The binder covers a surface of the Treponema ferric uptake regulation protein that is made up of exposed helical residues, a neighbouring pair of strands and the loops around them. This surface mixes aromatic and aliphatic side chains with polar and charged ones. The binder is a miniprotein of 63 residues. All the structures and binding effects described here come from computation, and none has been measured.

Target sequence: MRSSIYHTETKDLVLECLKEQKERNLSVLDIMAYLKEHGSTANITTVYRILDKFEEDNTVMRHGAEDGKKALFQYIEPQAGCMHHLHVQCTQCGRIIHLDCDTMEKAIQHISKEHGIEITCSASLLYGICSDCLKKREKAVDKSEGKKL

Starting binder sequence: NNYDTSDAAIRFVYRRLLRAAKDKRLSRRLRQQIKDFLDYGFPKFGDVETLYYYYDLVKEALQ

Predicted complex (target, then binder):
């Protein structure tokens, strides 16, 4: 059977990279580095095409940085279903937190029932500032005030 | 590495890479990689990080 030919070594390596680092938001350069470590000579355009297909079939979620100047990708667990979870990205460090607790599931159901909006994978990203970055921001403000600037 | 994300800086780097893709002082492999990125990856994904990655490679290669 020839179906395995459509799953090239490059596609499998990209998928393995994403699965091994599923708690991280990966850039194309991160993925290229992984491919190089595993003996791949695939060019960057091949990786972009693979990621485009993975996004189309919900294998990965694409995230942007706050300024829209970065393309980042994260593996979607098939059984987790990203369509039913809200995600929050820190605008300072890029960290992504998955909001999959019971309270947030009820909030998603409320939005669907009472406000008529079906939350989807492509629309499930919220932005904020994580507590670690808030602590760094508080330190920077204290220094600025101390310097009279 | 930090990079300037202003629109002016991005346009400057983009134009430099357009020229680098045709610059025979660079290897054919690097020129083709830059061309492929500018034709597909950058327009589709807006990947400024990769734009600056190639910019740094061009600067290093022409040193």

In the starting model, the binder's second helix lays Phe37, Tyr40 and Phe45 against target Tyr48, while binder Lys44 forms a salt bridge with target Asp52. Binder Asp47, in the loop that follows, hydrogen bonds to that same tyrosine. The third helix meets target Leu29 and Ile44, and binder Thr5, Asp7, Ile10 and Val48 gather around target Lys69. Each mutant carries one substitution and is compared with the parent sequence, meaning the best design up to that point.

R19K leaves predicted affinity essentially unchanged. Position 19 is in the binder's first helix, and neither arginine nor lysine makes a stable contact with the target from there. The substitution keeps a long, positively charged side chain away from the interface, so there is little for the target to sense. The parent sequence keeps its arginine.

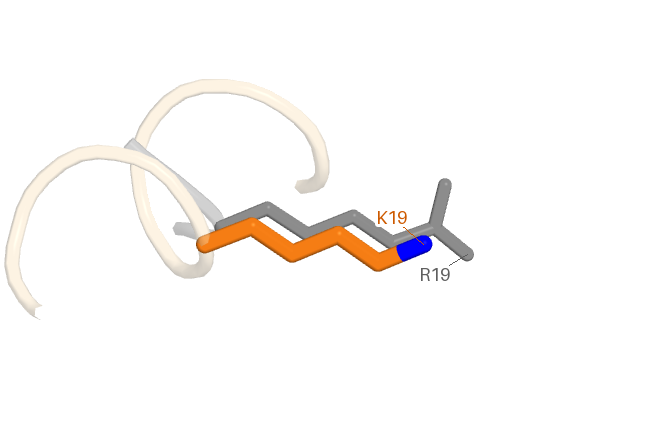
R19K, with no target residue near enough to draw; close-ups show the old side chain in gray, the new one in orange and any target residues in blue. Here and below, any dashes link polar atoms that lie close in one sampled model; a bond that most other predictions lack is treated as absent in the text.

The same exchange in the second helix, R29K, is also neutral for predicted affinity. Binder Arg29 only grazes target Thr41, and the lysine finds no lasting partner. Elsewhere, binder Asp47 settles against target Ala71 and binder Tyr54 loses its packing on target Ile44. These shifts bring no net advantage, and the substitution is not kept.

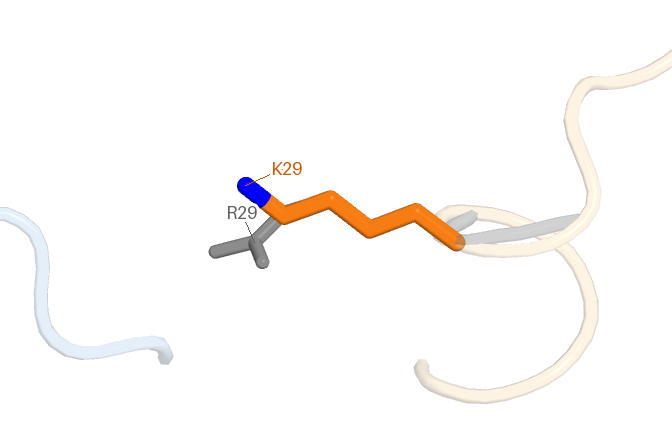
R29K, with the old binder laid onto the new pose and no target residue within drawing range.

E49R brings neither a predicted gain nor a predicted loss, although it reverses a charge at the interface. Glu49, in the binder's third helix, packs against target Leu29 and Lys70, whereas the arginine merely brushes Ser27, Leu29 and Leu72. Binder Asp47 picks up target Ala71 as binder Phe45 leaves it, and binder Thr5 comes away from target Lys69. One might expect a penalty for placing a positive charge near a lysine, but a flexible arginine can perhaps find room to avoid it. Glu49 stays.

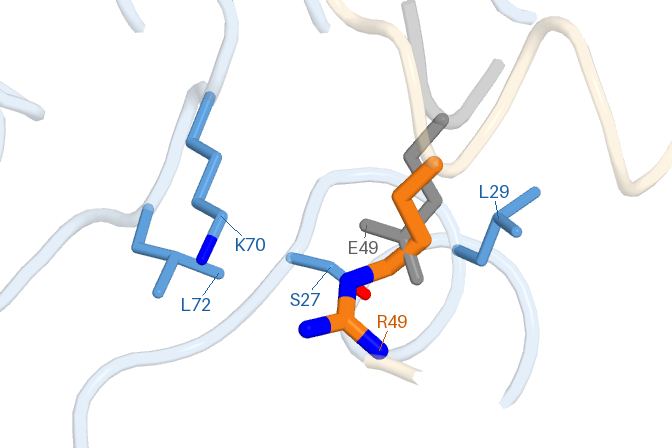
E49R beside target Ser27, Leu29, Lys70 and Leu72.

With G46H, predicted affinity holds level. Gly46, in the loop between the binder's second and third helices, lies at the fringe of target Gly68, Lys69 and Lys70. Histidine supplies a ring that packs on Lys69, and binder Thr5 trades its packing on that lysine for a hydrogen bond involving the backbone. The extra contact may be offset by giving up glycine's freedom in a loop. The parent sequence remains as it was.

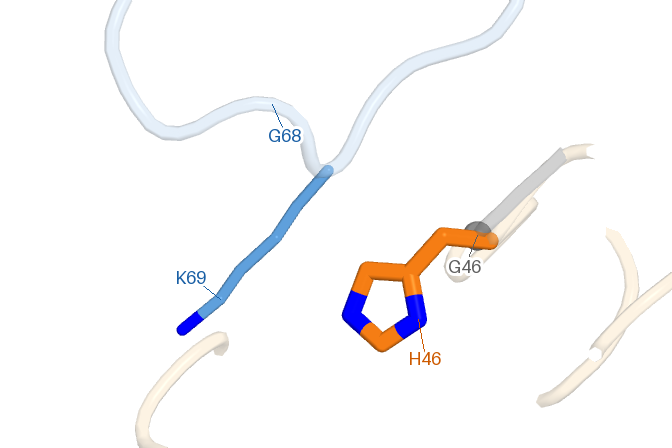
G46H next to target Gly68 and Lys69.

E49Q makes no appreciable difference to predicted affinity. Glutamine has nearly the shape of glutamate without the charge, and it keeps the packing on target Leu29 while losing contact with Lys70. With negative, neutral and positive side chains all faring alike, charge at binder position 49 appears to matter little in this parent sequence. The glutamate is again retained.

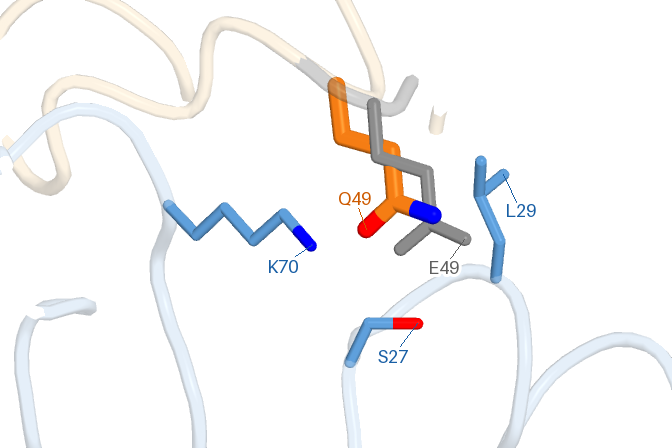
E49Q with target Ser27, Leu29 and Lys70.

Predicted affinity falls with F45M. At the end of the binder's second helix, Phe45 sits among target Tyr48, Arg62, Ala71 and Phe73, bridging the helical and strand portions of the site. The mutant cannot be placed reliably on the target, so the methionine's contacts are unknown. Methionine is hydrophobic too, but its flexible chain is probably a poor replacement for a flat, rigid ring among aromatic neighbours. Phe45 is kept.

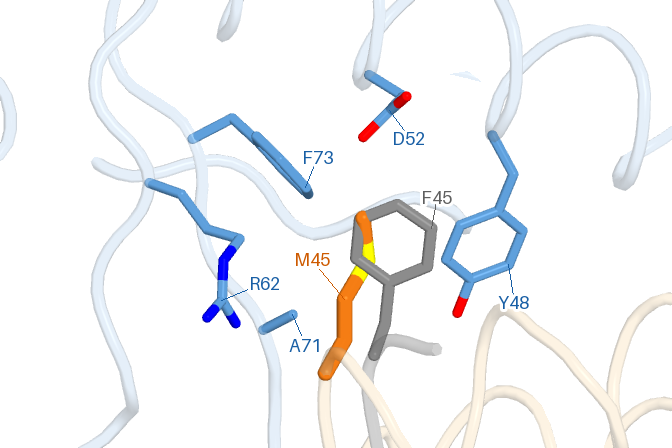
F45M among target Tyr48, Asp52, Arg62, Ala71 and Phe73.

D47V gives a predicted loss. Asp47, in the binder's loop before the third helix, hydrogen bonds to target Tyr48, and a valine side chain has no atom able to do that. The mutant's binding geometry is uncertain, so the explanation is an inference: the site seems to suit aspartate's short carboxylate better than a branched hydrocarbon. The substitution is dropped.

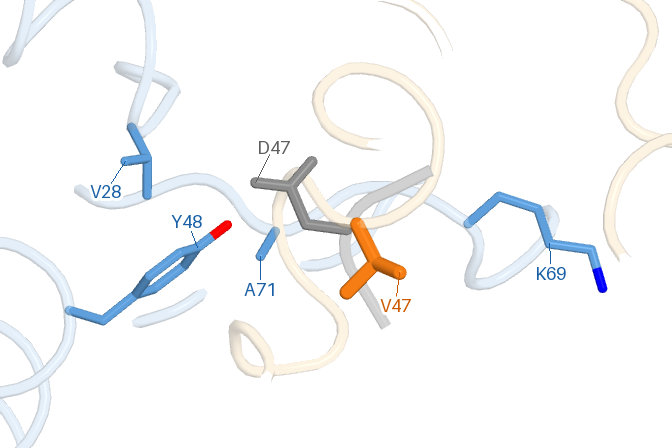
D47V laid onto the earlier design's pose, with target Val28, Tyr48, Lys69 and Ala71.

For V48A, predicted affinity rises. Binder residue 48 begins the third helix, and as either valine or alanine it packs on target Lys69 and shares a backbone-to-backbone hydrogen bond with it. The differences appear nearby: binder Phe45 now packs on target Asp52, binder Glu49 hydrogen bonds to target Ser27, and binder Thr50 hydrogen bonds to target Tyr48, while binder Thr5 loses its packing on Lys69. A smaller nonpolar side chain may let the helix seat more snugly, and alanine also favors helical structure more than valine does. This mutant becomes the parent sequence.

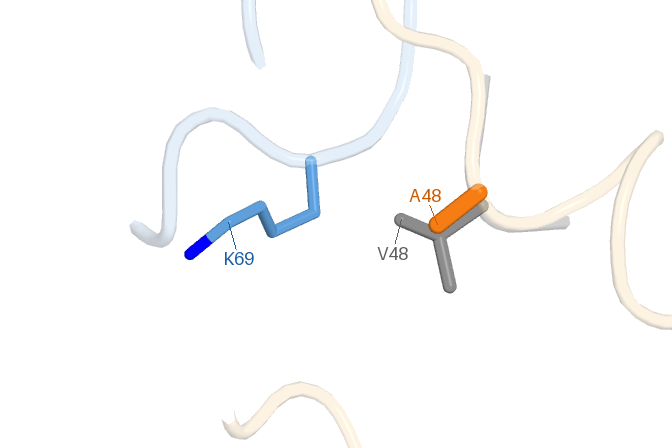
V48A against target Lys69.

D47N causes a large predicted loss. In the new parent sequence, binder Asp47 hydrogen bonds to target Tyr48 and packs on Ala71; with asparagine, no dependable model of the complex emerges. Asparagine is almost the same size and can still form hydrogen bonds, which suggests that the charged carboxylate itself matters. It is a stronger acceptor for a tyrosine hydroxyl, and it may also stabilize the start of the binder's third helix. The contacts do not explain why this modest change costs more than valine did in the earlier parent sequence. Asp47 remains.

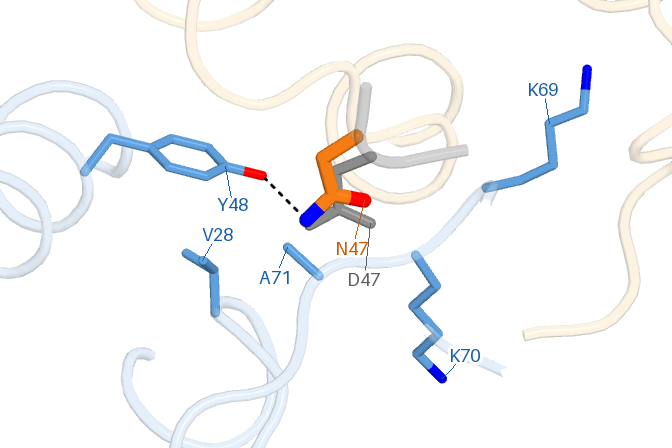
D47N with target Val28, Tyr48, Lys69, Lys70 and Ala71.

Predicted affinity falls sharply with A48S. Binder Ala48 rests on target Lys69 and bonds to its backbone, but the serine mutant's position on the target is unresolved. Since valine is tolerated here and alanine is preferred, the likely trouble is polarity. A hydroxyl could be costly to shield from water, or could compete with the backbone hydrogen bond. The parent sequence keeps Ala48.

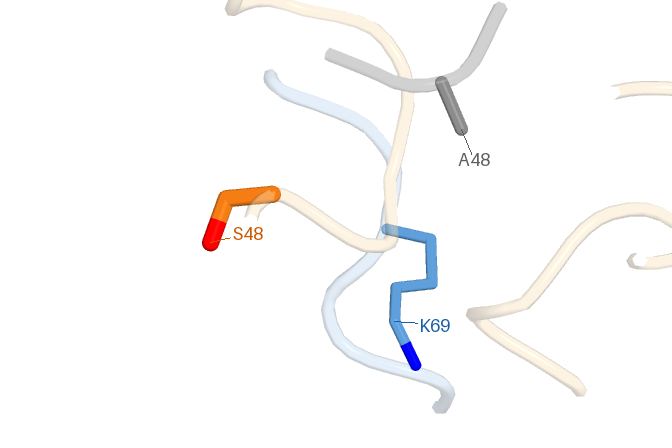
A48S laid onto the earlier design's pose, beside target Lys69.

D36Q results in a predicted loss. Asp36, in the binder's second helix, packs on target Thr45 in the current parent sequence, and the mutant yields no trustworthy arrangement of the two proteins. Glutamine both lengthens the side chain and removes its charge. Either change could be responsible, and the packing contact alone does not tell us which. The aspartate is retained.

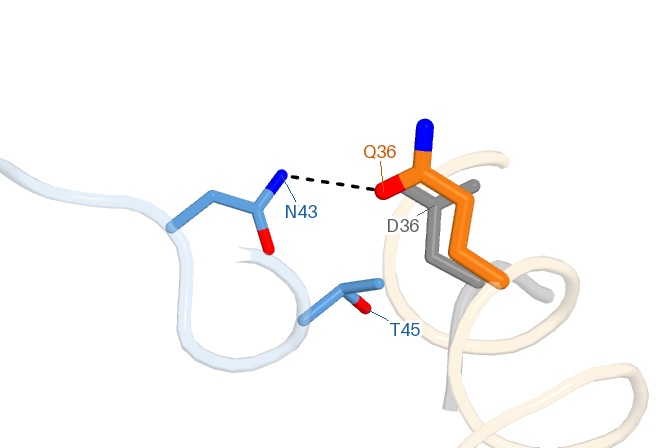
D36Q near target Asn43 and Thr45.

With T50L, predicted affinity falls. Thr50, in the binder's third helix, packs on target Ile44 and hydrogen bonds to target Tyr48. The mutant's docking is too uncertain to read contacts from. Leucine lacks the hydroxyl, but it also reaches farther and branches one carbon later than threonine, so it may fit poorly in the space between the proteins. The substitution is set aside.

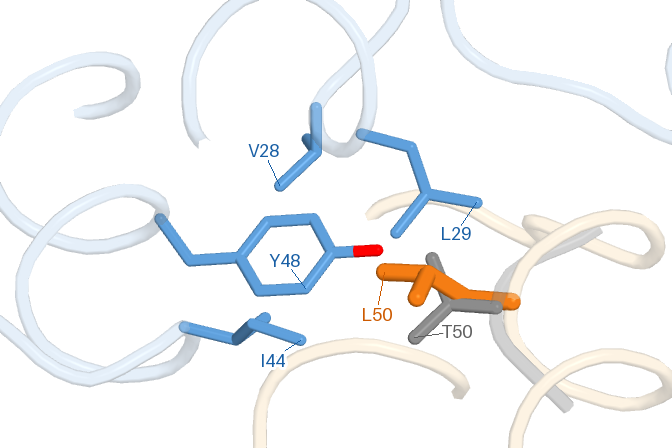
T50L among target Val28, Leu29, Ile44 and Tyr48.

D47E also comes out as a predicted loss. It preserves the negative charge of binder Asp47 but moves it one methylene farther from the backbone. There is no reliable structure to show whether the hydrogen bond to target Tyr48 or the packing on Ala71 survives. Taken with the valine and asparagine mutants, this suggests that the position needs both aspartate's charge and its short reach, and Asp47 stays in place.

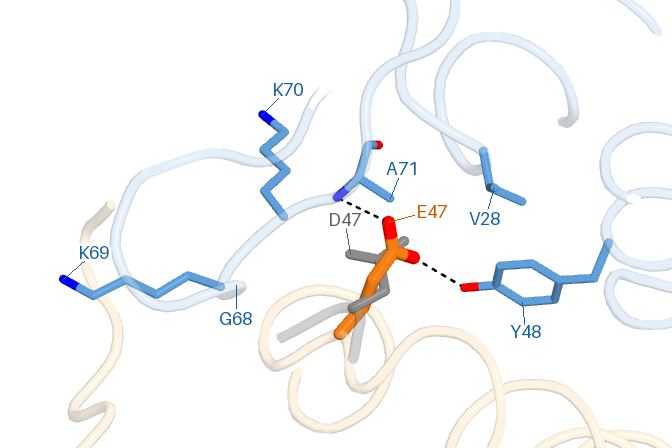
D47E with target Val28, Tyr48, Gly68, Lys69, Lys70 and Ala71.

S6T produces a predicted gain. Position 6 lies in the loop before the binder's first helix, and neither serine nor threonine has a persistent contact with the target. The new interaction is elsewhere, a hydrogen bond involving the backbone between binder Phe37 and target Thr45. The added methyl group might subtly adjust the binder's own structure, but the contacts do not establish a cause. Thr6 joins Ala48 in the parent sequence.

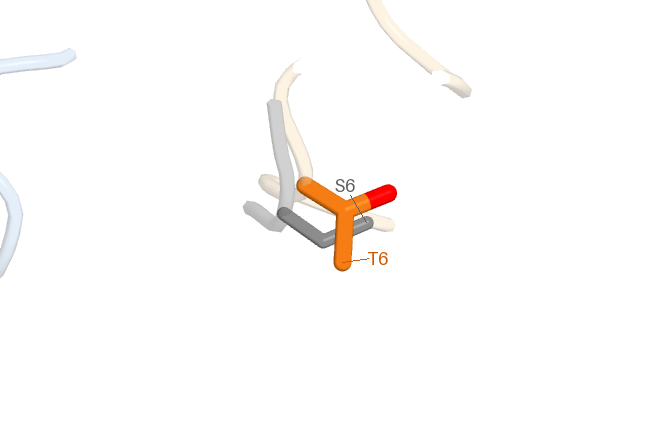
S6T, with no target residue close enough to be drawn.

Predicted affinity rises with T50V. In this parent sequence, binder Thr50 packs on target Ile44 and Tyr48 and hydrogen bonds to the tyrosine. Valine gives up the Tyr48 contacts and packs on target Leu29 and Ile44 instead. It has threonine's shape, with a methyl in place of the hydroxyl, which plausibly suits these aliphatic neighbours. The hydrogen bond is therefore dispensable, and leucine's earlier loss more likely reflects size or shape than a missing hydroxyl. Val50 is carried forward.

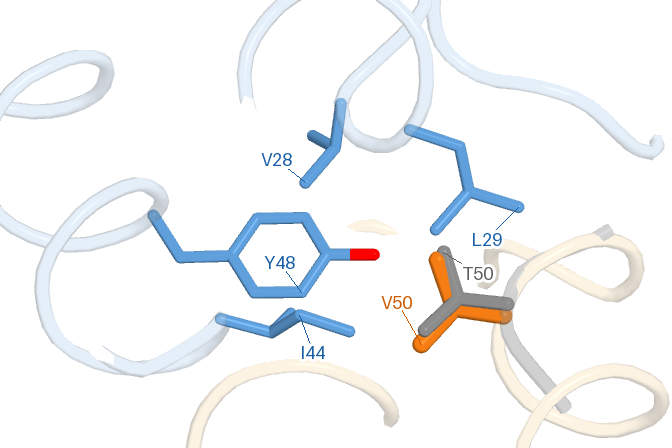
T50V among target Val28, Leu29, Ile44 and Tyr48.

F45W brings a large predicted loss. Binder Phe45 packs on target Tyr48, Asp52, Arg62 and Phe73, and makes a hydrogen bond to Arg62 that involves the backbone. Tryptophan keeps that packing and adds Ala71, but the Arg62 hydrogen bond disappears, as does the one between binder Phe37 and target Thr45. The larger ring system may nudge the second helix out of its preferred position, a reminder that touching more of the target need not mean fitting it better. The parent sequence keeps Phe45.

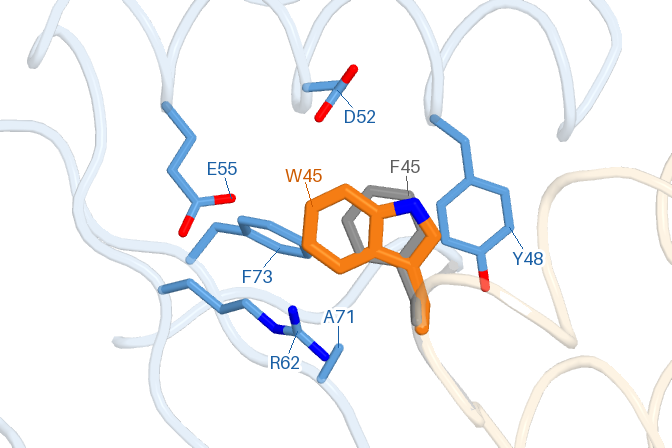
F45W among target Tyr48, Asp52, Glu55, Arg62, Ala71 and Phe73.

The best design overall combines S6T, V48A and T50V. Its predicted affinity is far above that of the starting binder, and its interface is modelled with confidence.

Final binder sequence: NNYDTTDAAIRFVYRRLLRAAKDKRLSRRLRQQIKDFLDYGFPKFGDAEVLYYYYDLVKEALQ

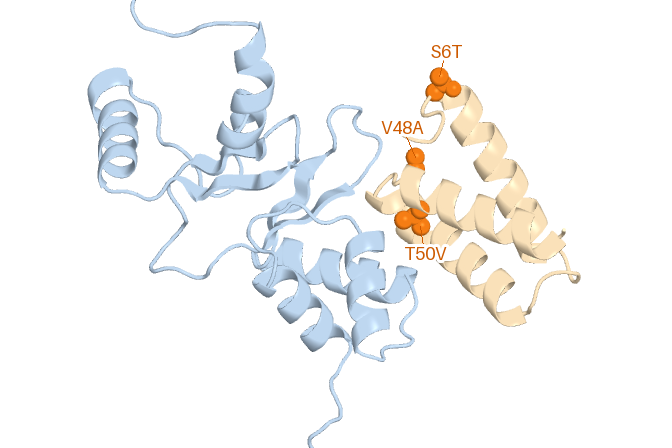
The whole final complex, with the target in pale blue, the binder in pale orange and the side chains that differ from the start as orange spheres.

The predictions favor a binder that surrounds target Tyr48 with aromatic rings and a precisely placed carboxylate. Binder Phe37, Tyr40 and Phe45 supply the rings, and Asp47 supplies the hydrogen bond. Position 45 does best as phenylalanine, ahead of flexible methionine and bulky tryptophan, while position 47 does best as aspartate, with even asparagine and glutamate disfavored. Along the target's Lys69 loop, the models prefer a small nonpolar residue at binder position 48, where the backbones pair. Against target Leu29 and Ile44, they prefer a compact valine at position 50, flanked by Tyr53 and Tyr54.

Salt bridges from binder Asp7 to target Lys69 and from binder Lys44 to target Asp52 are present at both start and finish, though no mutant tests them. Asp36 and Thr6 are also favored, for less clear reasons, while binder positions 19, 29, 46 and 49 tolerate the substitutions tried. The predictions argue against adding bulk at 45 or 50, putting a hydroxyl at 48, or altering the charge or reach of Asp47.